How does a protein grip a surface made largely of polar and charged groups, which water already serves well? That is the problem at this site on a HicA family addiction module toxin, where a helix lies beside strands and loops. The binder is a nanobody, whose three binding loops are called CDR1, CDR2 and CDR3. All structures and binding effects described here come from computation, and none has been measured.

The target sequence is: MPVSGKEFCRVLSQNGWYLARVSGSHHIYKHEDLNKIATIPIHGSRDLRYGTYKKLLKDTGLTEDDF

The starting nanobody is: QVQLQESGGGLVQAGGSLTLSCAVSGLTSDISGTGWFRQAPGKEREFVAAITASRGSTYYTDSVKGRFTISRDNAKNTVFLQMNSLKPEDTAVYYCAAKIWGTGGRIRDEEGYNYWGQGTQVTVSS

Here is the predicted structure of the unmutated complex.
Amino acid sequence: MPVSGKEFCRVLSQNGWYLARVSGSHHIYKHEDLNKIATIPIHGSRDLRYGTYKKLLKDTGLTEDDF
Amino acid sequence: QVQLQESGGGLVQAGGSLTLSCAVSGLTSDISGTGWFRQAPGKEREFVAAITASRGSTYYTDSVKGRFTISRDNAKNTVFLQMNSLKPEDTAVYYCAAKIWGTGGRIRDEEGYNYWGQGTQVTVSS
């Protein structure tokens, strides 16, 4: 089940990602160790669209169980 | 609101060992990482070690690698710093600090940490 962009960012931060910058509604996270970037759309408490959520899981290596 | 309380500091001879503890309480679900920093007399506070909240990845400043180990007991909300092979250069006040998600900056960067303990003195005699 999709979570909000805020919740995705919270879990990212617990897993070695840090906020690098904010561009409009997009929060750009980088990984402490890996050369990886993830861009999380933040629209209040609104859940991520399903396609965006699944893409972010794949790109970050997080799974549904991390939520 | 997060509260941090360090313990375990003291006087130890060079080559000795000491374990620091950091008891963490309050809104701990917001914590993205917990770190140890130290400040020697006349010097700026420096990063020592940190551990991430979920998967427990660890980070160390170069001068302590192989000698210090950071670890966590999630059941007790306590973070530990095991300090072995202590040197007089390790003498400092050691601070525990908590980083909250969304604050920016890398885990070794002091400015990203939101909550700080009061510090515990470690003195290593030669």
């Amino acid at each position: 089940m999709p979570v909000s962009g805020k919740e995705f960012c919270r879990v990212l931060s617990q897993n070695g990602w840090y906020l690098a910058r904010v561009s409009g509604s997009h929060h750009i996270y980088k990984h402490e160790d890996l050369n990886k970037i993830a861009t999380i759309p933040i629209h209040g408490s609104r859940d991520l669209r399903y396609g965006t959520y699944k893409k972010l899981l794949k790109d970050t290596g997080l799974t549904e169980d991390d939520f | 609101q997060v509260q941090l309380q360090e313990s375990g500091g003291g006087l130890v001879q060079a080559g000795g060992s000491l374990t620091l503890s950091c008891a963490v309480s309050g809104l701990t679900s917001d914590i993205s990482g917990t770190g140890w920093f130290r400040q020697a007399p006349g010097k700026e506070r420096e990063f020592v070690a940190a551990i991430t909240a979920s998967r427990g990845s660890t980070y160390y400043t170069d001068s302590v690698k192989g000698r210090f180990t950071i670890s966590r007991d999630n059941a007790k909300n306590t973070v530990f710093l095991q300090m072995n092979s202590l040197k007089p250069e390790d003498t400092a006040v050691y601070y525990c600090a908590a980083k909250i998600w969304g604050t920016g900056g890398r885990i070794r960067d002091e400015e990203g940490y939101n909550y700080w303990g009061q510090g515990t003195q470690v003195t290593v005699s030669s």

Numbering runs sequentially along each chain, without an antibody scheme. At the outset, CDR1 and CDR2 meet the target's helix around Ser13, Gln14 and Asn15, while Trp101 of CDR3 rests against its Lys6, Cys9 and Arg10. The binder also reaches target Tyr18 and the acidic pair Glu32 and Asp33. Each step makes one or more swaps in the incumbent, the best design so far.

What happens on changing arginine 55 to lysine, tyrosine 59 to leucine and glycine 102 to aspartate?

Predicted affinity falls sharply, and the starting design stays. In that design, binder Arg55 engages target Asn15 and Asp66, Tyr59 hydrogen-bonds to target Asp33, and Gly102 grazes target Ser13, Leu19 and Tyr29. Leucine cannot supply tyrosine's hydrogen bond, but the variant has no reliable modelled position, and no swap can be blamed alone.

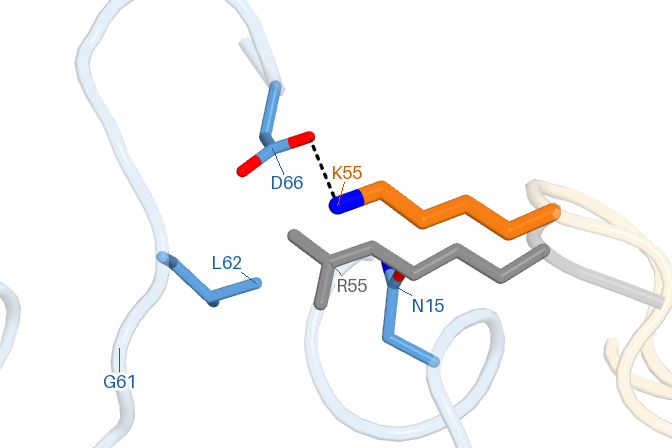
Arginine 55 to lysine is shown with the old side chain gray, the new one orange, and target Asn15, Gly61, Leu62 and Asp66 blue. These views use one predicted model apiece and draw its polar contacts as dashes; the description keeps to bonds found in a majority of the models.

What does serine 32 to histidine do in CDR1?

It is predicted to impair binding severely and is dropped. The small serine sits against Ser13 of the target's helix, whereas the histidine variant cannot be placed with confidence. A ring may simply need more room than this spot offers.

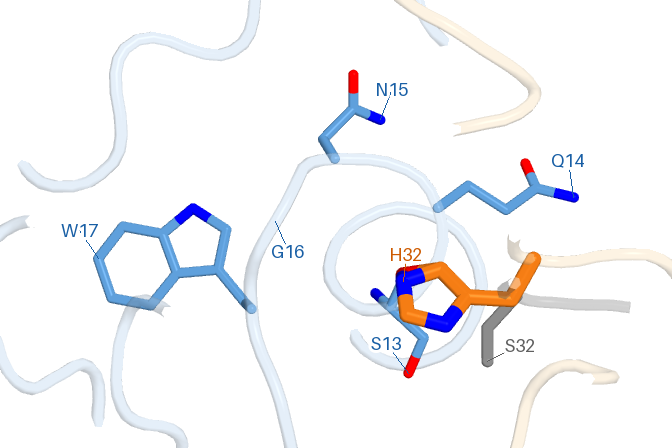
Serine 32 to histidine appears beside the target stretch from Ser13 to Trp17.

How does arginine 55 to methionine fare in CDR2?

This swap is predicted to diminish binding, so arginine stays. Methionine still leans on target Asn15, but gives up the hydrogen bond to it and the salt bridge with target Asp66. That suggests a long neutral chain supplies only part of what a positively charged one does here.

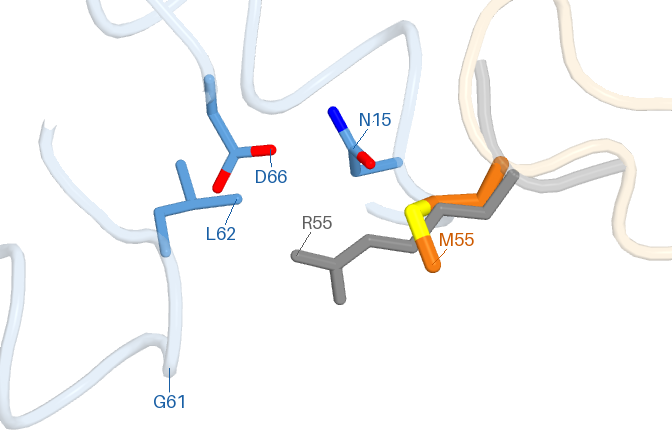
Target Asn15, Leu62 and Asp66 accompany arginine 55 to methionine.

What about serine 29 to methionine, serine 32 to lysine and glycine 104 to serine together?

They are predicted to destabilize the complex greatly, and none is kept. In the incumbent, the backbone of Ser29 bonds to target Gln14, Ser32 meets target Ser13, and Gly104 brushes target Leu19. No dependable arrangement emerges for the variant. Crowding by lysine would echo the histidine result, though this step cannot isolate it.

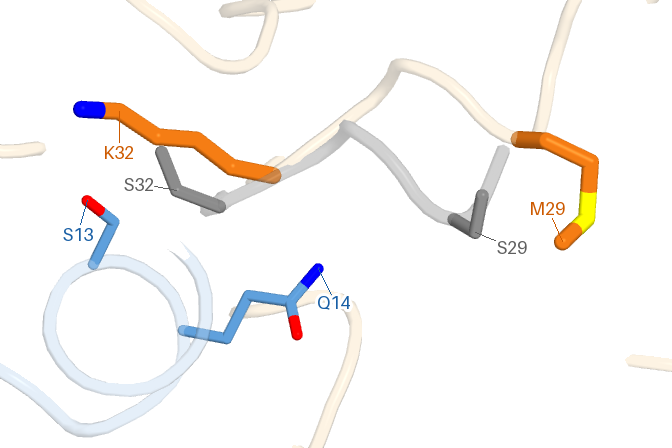
Serine 32 to lysine and serine 29 to methionine are drawn with target Ser13 and Gln14.

What follows from serine 32 to alanine, threonine 52 to valine and arginine 55 to lysine?

Predicted affinity rises, and all three swaps enter the new incumbent. Binder Ala32 keeps the contact with target Ser13. Where threonine only skimmed the surface, Val52 settles against target Gln14, Asn15 and Gly16. Binder Lys55 still touches target Asn15 but lacks arginine's hydrogen bond and salt bridge, while its backbone and that of binder Ile31 now bond to target Gln14.

Valine has a methyl where threonine has a hydroxyl, which may let it sit closer to the helix end without burying a polar group. The predicted gain, however, belongs to the trio.

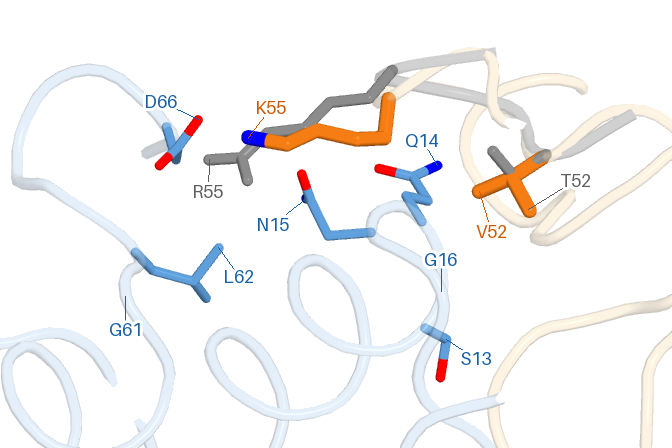
Arginine 55 to lysine and threonine 52 to valine are seen with target Gln14, Asn15, Gly16 and Asp66.

What is the effect of isoleucine 107 to valine in CDR3?

It is predicted to be very harmful, and isoleucine remains. Either residue lies against target Glu32 and bonds to it through the backbone. The variant even adds salt bridges, from binder Lys55 to target Asp66 and from binder Arg108 to target Glu32. The contacts do not explain why removing one carbon costs so much.

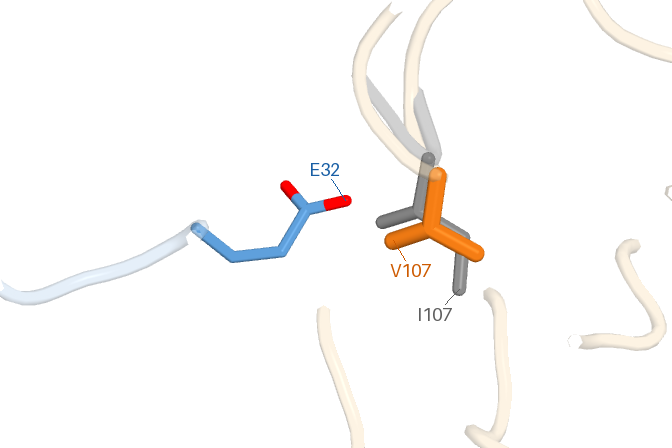
Isoleucine 107 to valine is shown next to target Glu32.

How does the complex respond to valine 52 to asparagine?

Predicted affinity falls, so valine is retained. Its packing against target Gln14, Asn15 and Gly16 gives way to glancing contact with Ser13, Gln14 and Gly16. A compact nonpolar side chain seems to fit this helix end better than an amide, even though its neighbours on the target are largely polar.

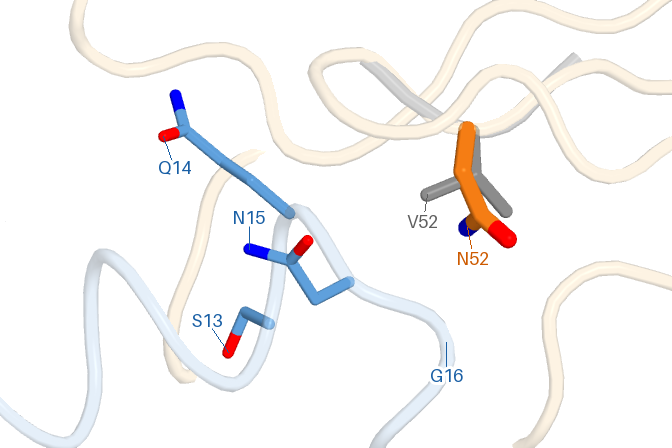
Valine 52 to asparagine appears with target Ser13, Gln14, Asn15 and Gly16.

What comes of reverting lysine 55 to arginine?

The swap is predicted to be harmless but brings no clear benefit, and the incumbent keeps lysine. Arginine preserves the backbone bond with target Gln14 and recovers its hydrogen bond to Asn15 and salt bridge with Asp66. Binder Arg106 also gains a bond to target Tyr18. Such extra polar contacts may do little more than repay the cost of displacing water.

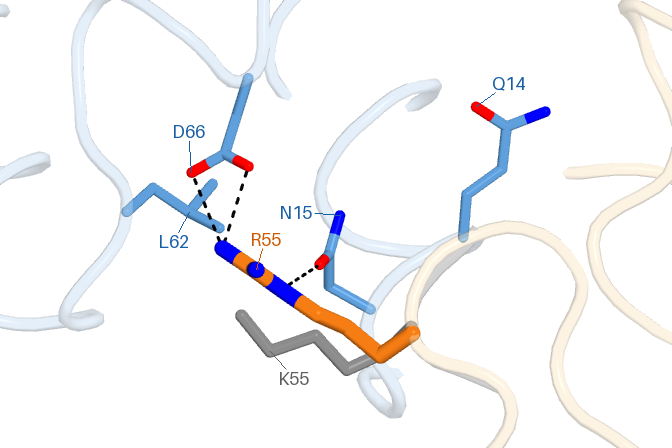
Lysine 55 to arginine is drawn among target Gln14, Asn15, Leu62 and Asp66.

Where do aspartate 30 to serine, alanine 32 to valine and valine 52 to tyrosine lead?

The set is predicted to diminish binding greatly and is discarded. Binder position 30 loses its faint touch on target Arg10. The larger residues reach more of the target, with Val32 adding Gln14 and Tyr52 hydrogen-bonding to Glu32. Yet binder Ser29 and Lys55 both lose their backbone bonds to target Gln14, so the added bulk may be prying the loops out of position.

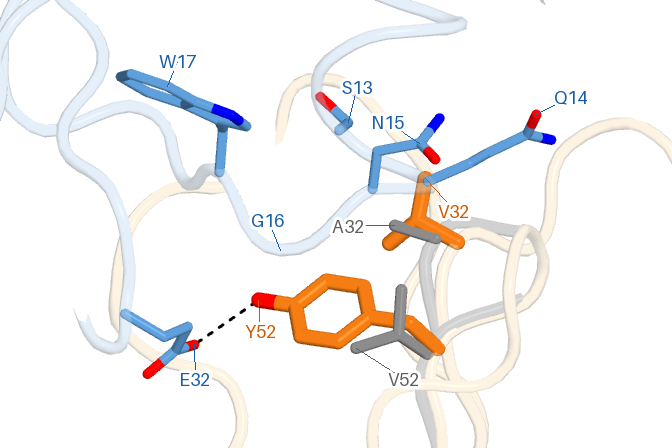
Valine 52 to tyrosine and alanine 32 to valine are shown with target Ser13 through Trp17 and Glu32.

What if a step combines alanine 32 to serine, valine 52 to threonine and arginine 106 to phenylalanine?

Predicted affinity falls steeply, leaving the incumbent in place. There, the three binder residues rest on target Ser13, the helix end and Tyr18, respectively, but the variant finds no convincing fit. Because two swaps undo part of an earlier predicted gain, the effect of phenylalanine cannot be separated out.

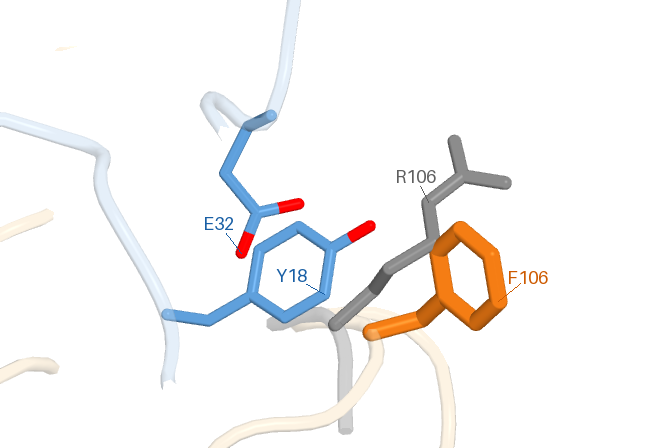
Arginine 106 to phenylalanine is overlaid on the earlier design's pose, beside target Tyr18 and Glu32.

How does serine 29 to aspartate play out in CDR1?

It is predicted to boost binding, and Asp29 joins the incumbent. Both residues make backbone hydrogen bonds to target Arg10 and Gln14. Elsewhere, binder Arg106 gains a hydrogen bond to the backbone of target Glu32. A negative charge near the target's positive Arg10 is plausibly favorable, although the model shows no salt bridge between them.

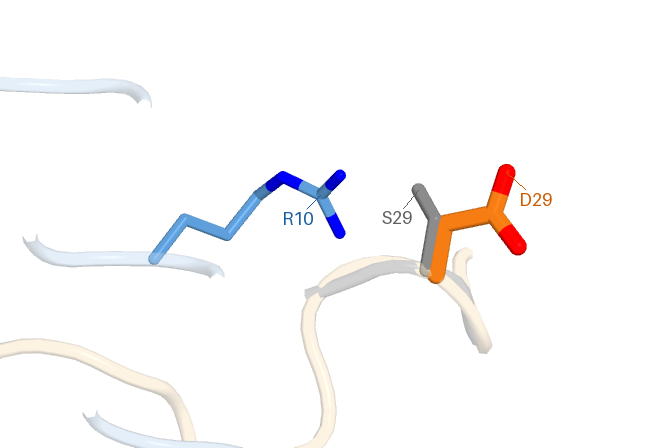
Serine 29 to aspartate is pictured with target Arg10.

What does arginine 106 to glutamine do in CDR3?

This step is predicted to destabilize the complex severely and is not adopted. Arginine lies against target Tyr18 and holds target Glu32 through both a salt bridge and a bond to its backbone. Glutamine, shorter and uncharged, keeps no lasting contact, and the binder shifts on the target. Arginine's reach and charge probably help to set the orientation.

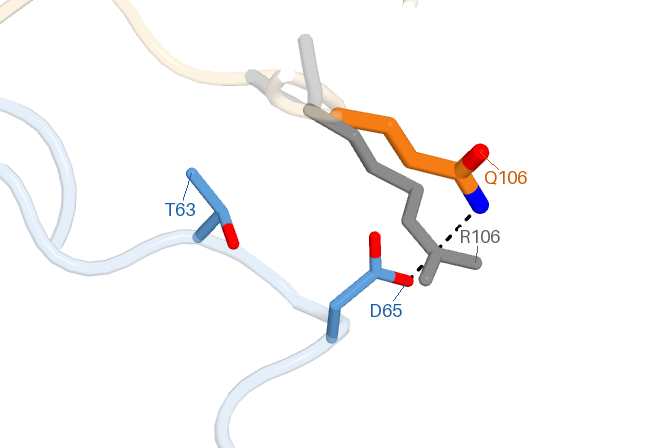
Arginine 106 to glutamine is shown with the old binder laid onto the new pose, near target Thr63 and Asp65.

And arginine 106 to histidine?

Again predicted affinity falls a long way, and arginine stays. The variant has no trustworthy placement to compare with arginine's hold on target Tyr18 and Glu32. Histidine is shorter and mostly uncharged at neutral pH, so it is unlikely to serve both the ring and the acid.

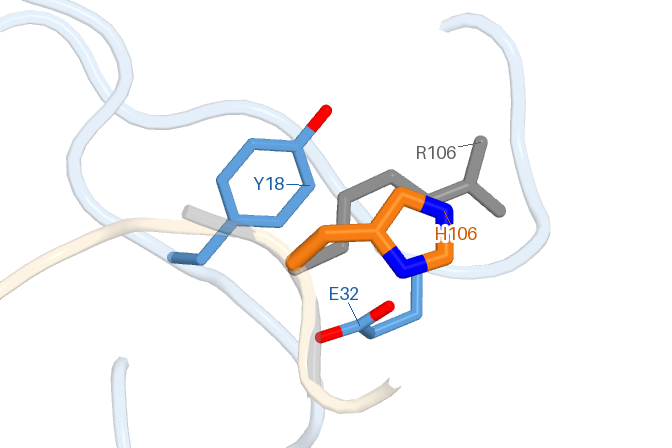
Arginine 106 to histidine is superimposed on the earlier design's pose, with target Tyr18 and Glu32.

What is the result of alanine 32 to asparagine?

The swap is predicted to be highly harmful, so alanine is kept. Its methyl group nestles against target Ser13, while asparagine leaves the binder's position uncertain. As with histidine at this spot, the likeliest reading is a lack of space for anything much larger than alanine or serine.

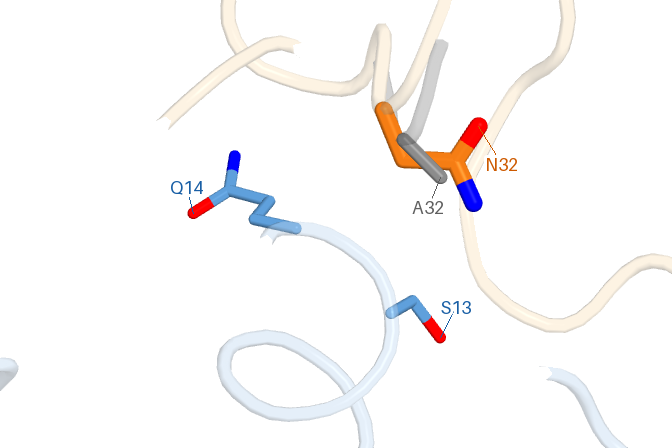
Alanine 32 to asparagine appears alongside target Ser13 and Gln14.

How do tyrosine 59 to serine, arginine 106 to tyrosine and isoleucine 107 to arginine fare?

Together they are predicted to impair binding greatly, and the incumbent stands. All three original residues contact target Glu32, and binder Tyr59 also bonds to target Asp33. The variant yields no reliable complex. A new arginine might seem suited to this acidic loop, but it apparently cannot offset replacing so many of the loop's partners.

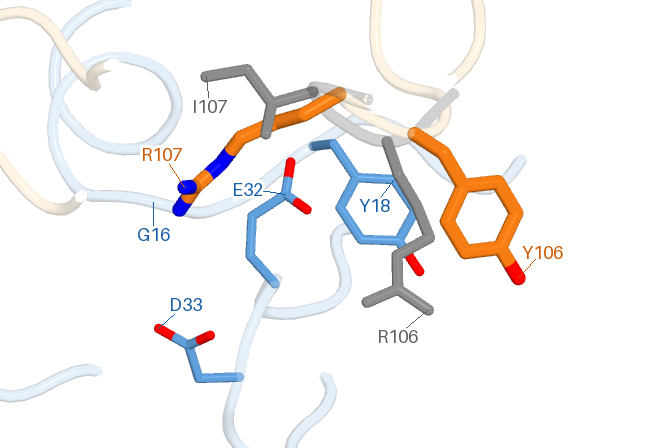
Arginine 106 to tyrosine and isoleucine 107 to arginine are laid onto the earlier design's pose, with target Tyr18, Glu32 and Asp33.

What happens with aspartate 30 to serine, serine 54 to tyrosine and glycine 102 to proline?

Predicted affinity falls heavily, and none carries forward. Binder Ser30 loses the light contact with target Arg10, Tyr54 keeps serine's packing and backbone bond with target Gln14, and Pro102 grazes only target Leu19. Binder Lys55 and Trp101 gain contacts, but Ile31 loses its backbone bond to target Gln14. That loss, or proline's restriction of CDR3, may contribute, though the cause is unresolved.

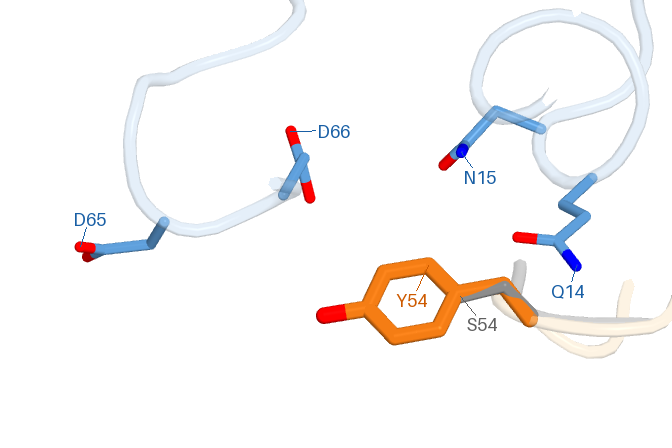
Serine 54 to tyrosine is drawn with target Gln14, Asn15, Asp65 and Asp66.

What about serine 54 to alanine, tyrosine 59 to phenylalanine and glycine 105 to leucine?

The combination is predicted to destabilize the complex greatly and is set aside. In the incumbent, Ser54 and Gly105 bond backbone to backbone with target Gln14 and Leu19, respectively, and Tyr59 bonds to target Asp33. Phenylalanine lacks tyrosine's hydroxyl, and leucine may not adopt glycine's backbone shape. With no credible structure for the variant, both explanations remain conjecture.

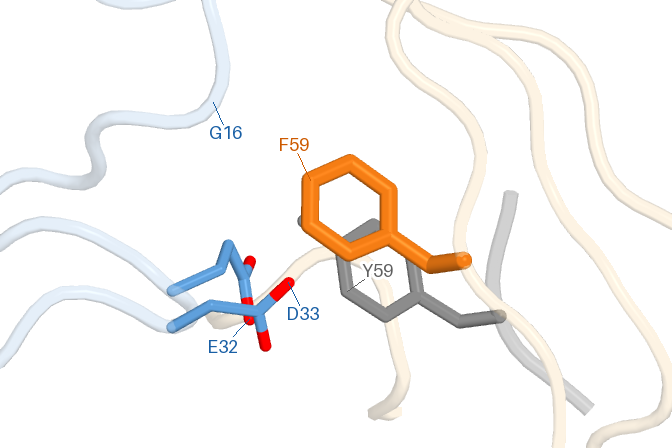
Tyrosine 59 to phenylalanine is shown near target Gly16, Glu32 and Asp33.

Which design comes out best overall?

It carries serine 29 to aspartate, serine 32 to alanine, threonine 52 to valine and arginine 55 to lysine. Together these are predicted to improve binding greatly over the start, and the interface is modelled with confidence.

Its sequence is: QVQLQESGGGLVQAGGSLTLSCAVSGLTDDIAGTGWFRQAPGKEREFVAAIVASKGSTYYTDSVKGRFTISRDNAKNTVFLQMNSLKPEDTAVYYCAAKIWGTGGRIRDEEGYNYWGQGTQVTVSS

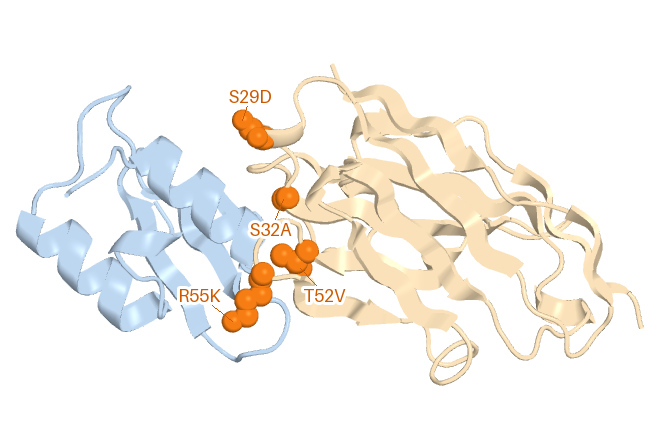
The whole final complex shows the target in pale blue, the binder in pale orange and the side chains that differ from the start as orange spheres.

So what does this target want from a binder?

The predictions favor a close backbone fit around target Gln14, with hydrogen bonds from binder positions 29, 31, 54 and 55. Around that fit they prefer aspartate at 29, a very small residue such as alanine at 32, and compact, nonpolar valine at 52. Positively charged lysine and arginine serve about equally at 55, where methionine falls short of arginine.

At the target's acidic loop, they favor binder Arg106, which spans target Tyr18 and Glu32, and isoleucine over valine at 107. Binder Tyr59, Trp101 and Gly105 also carry the modelled interface, through two aromatic side chains and a backbone bond, though none is tested alone.

They argue against bulk at binder position 32, an amide at 52 and shorter, neutral residues at 106. They also give little reason to collect contacts for their own sake, especially when backbone bonds to the target's helix are lost in exchange.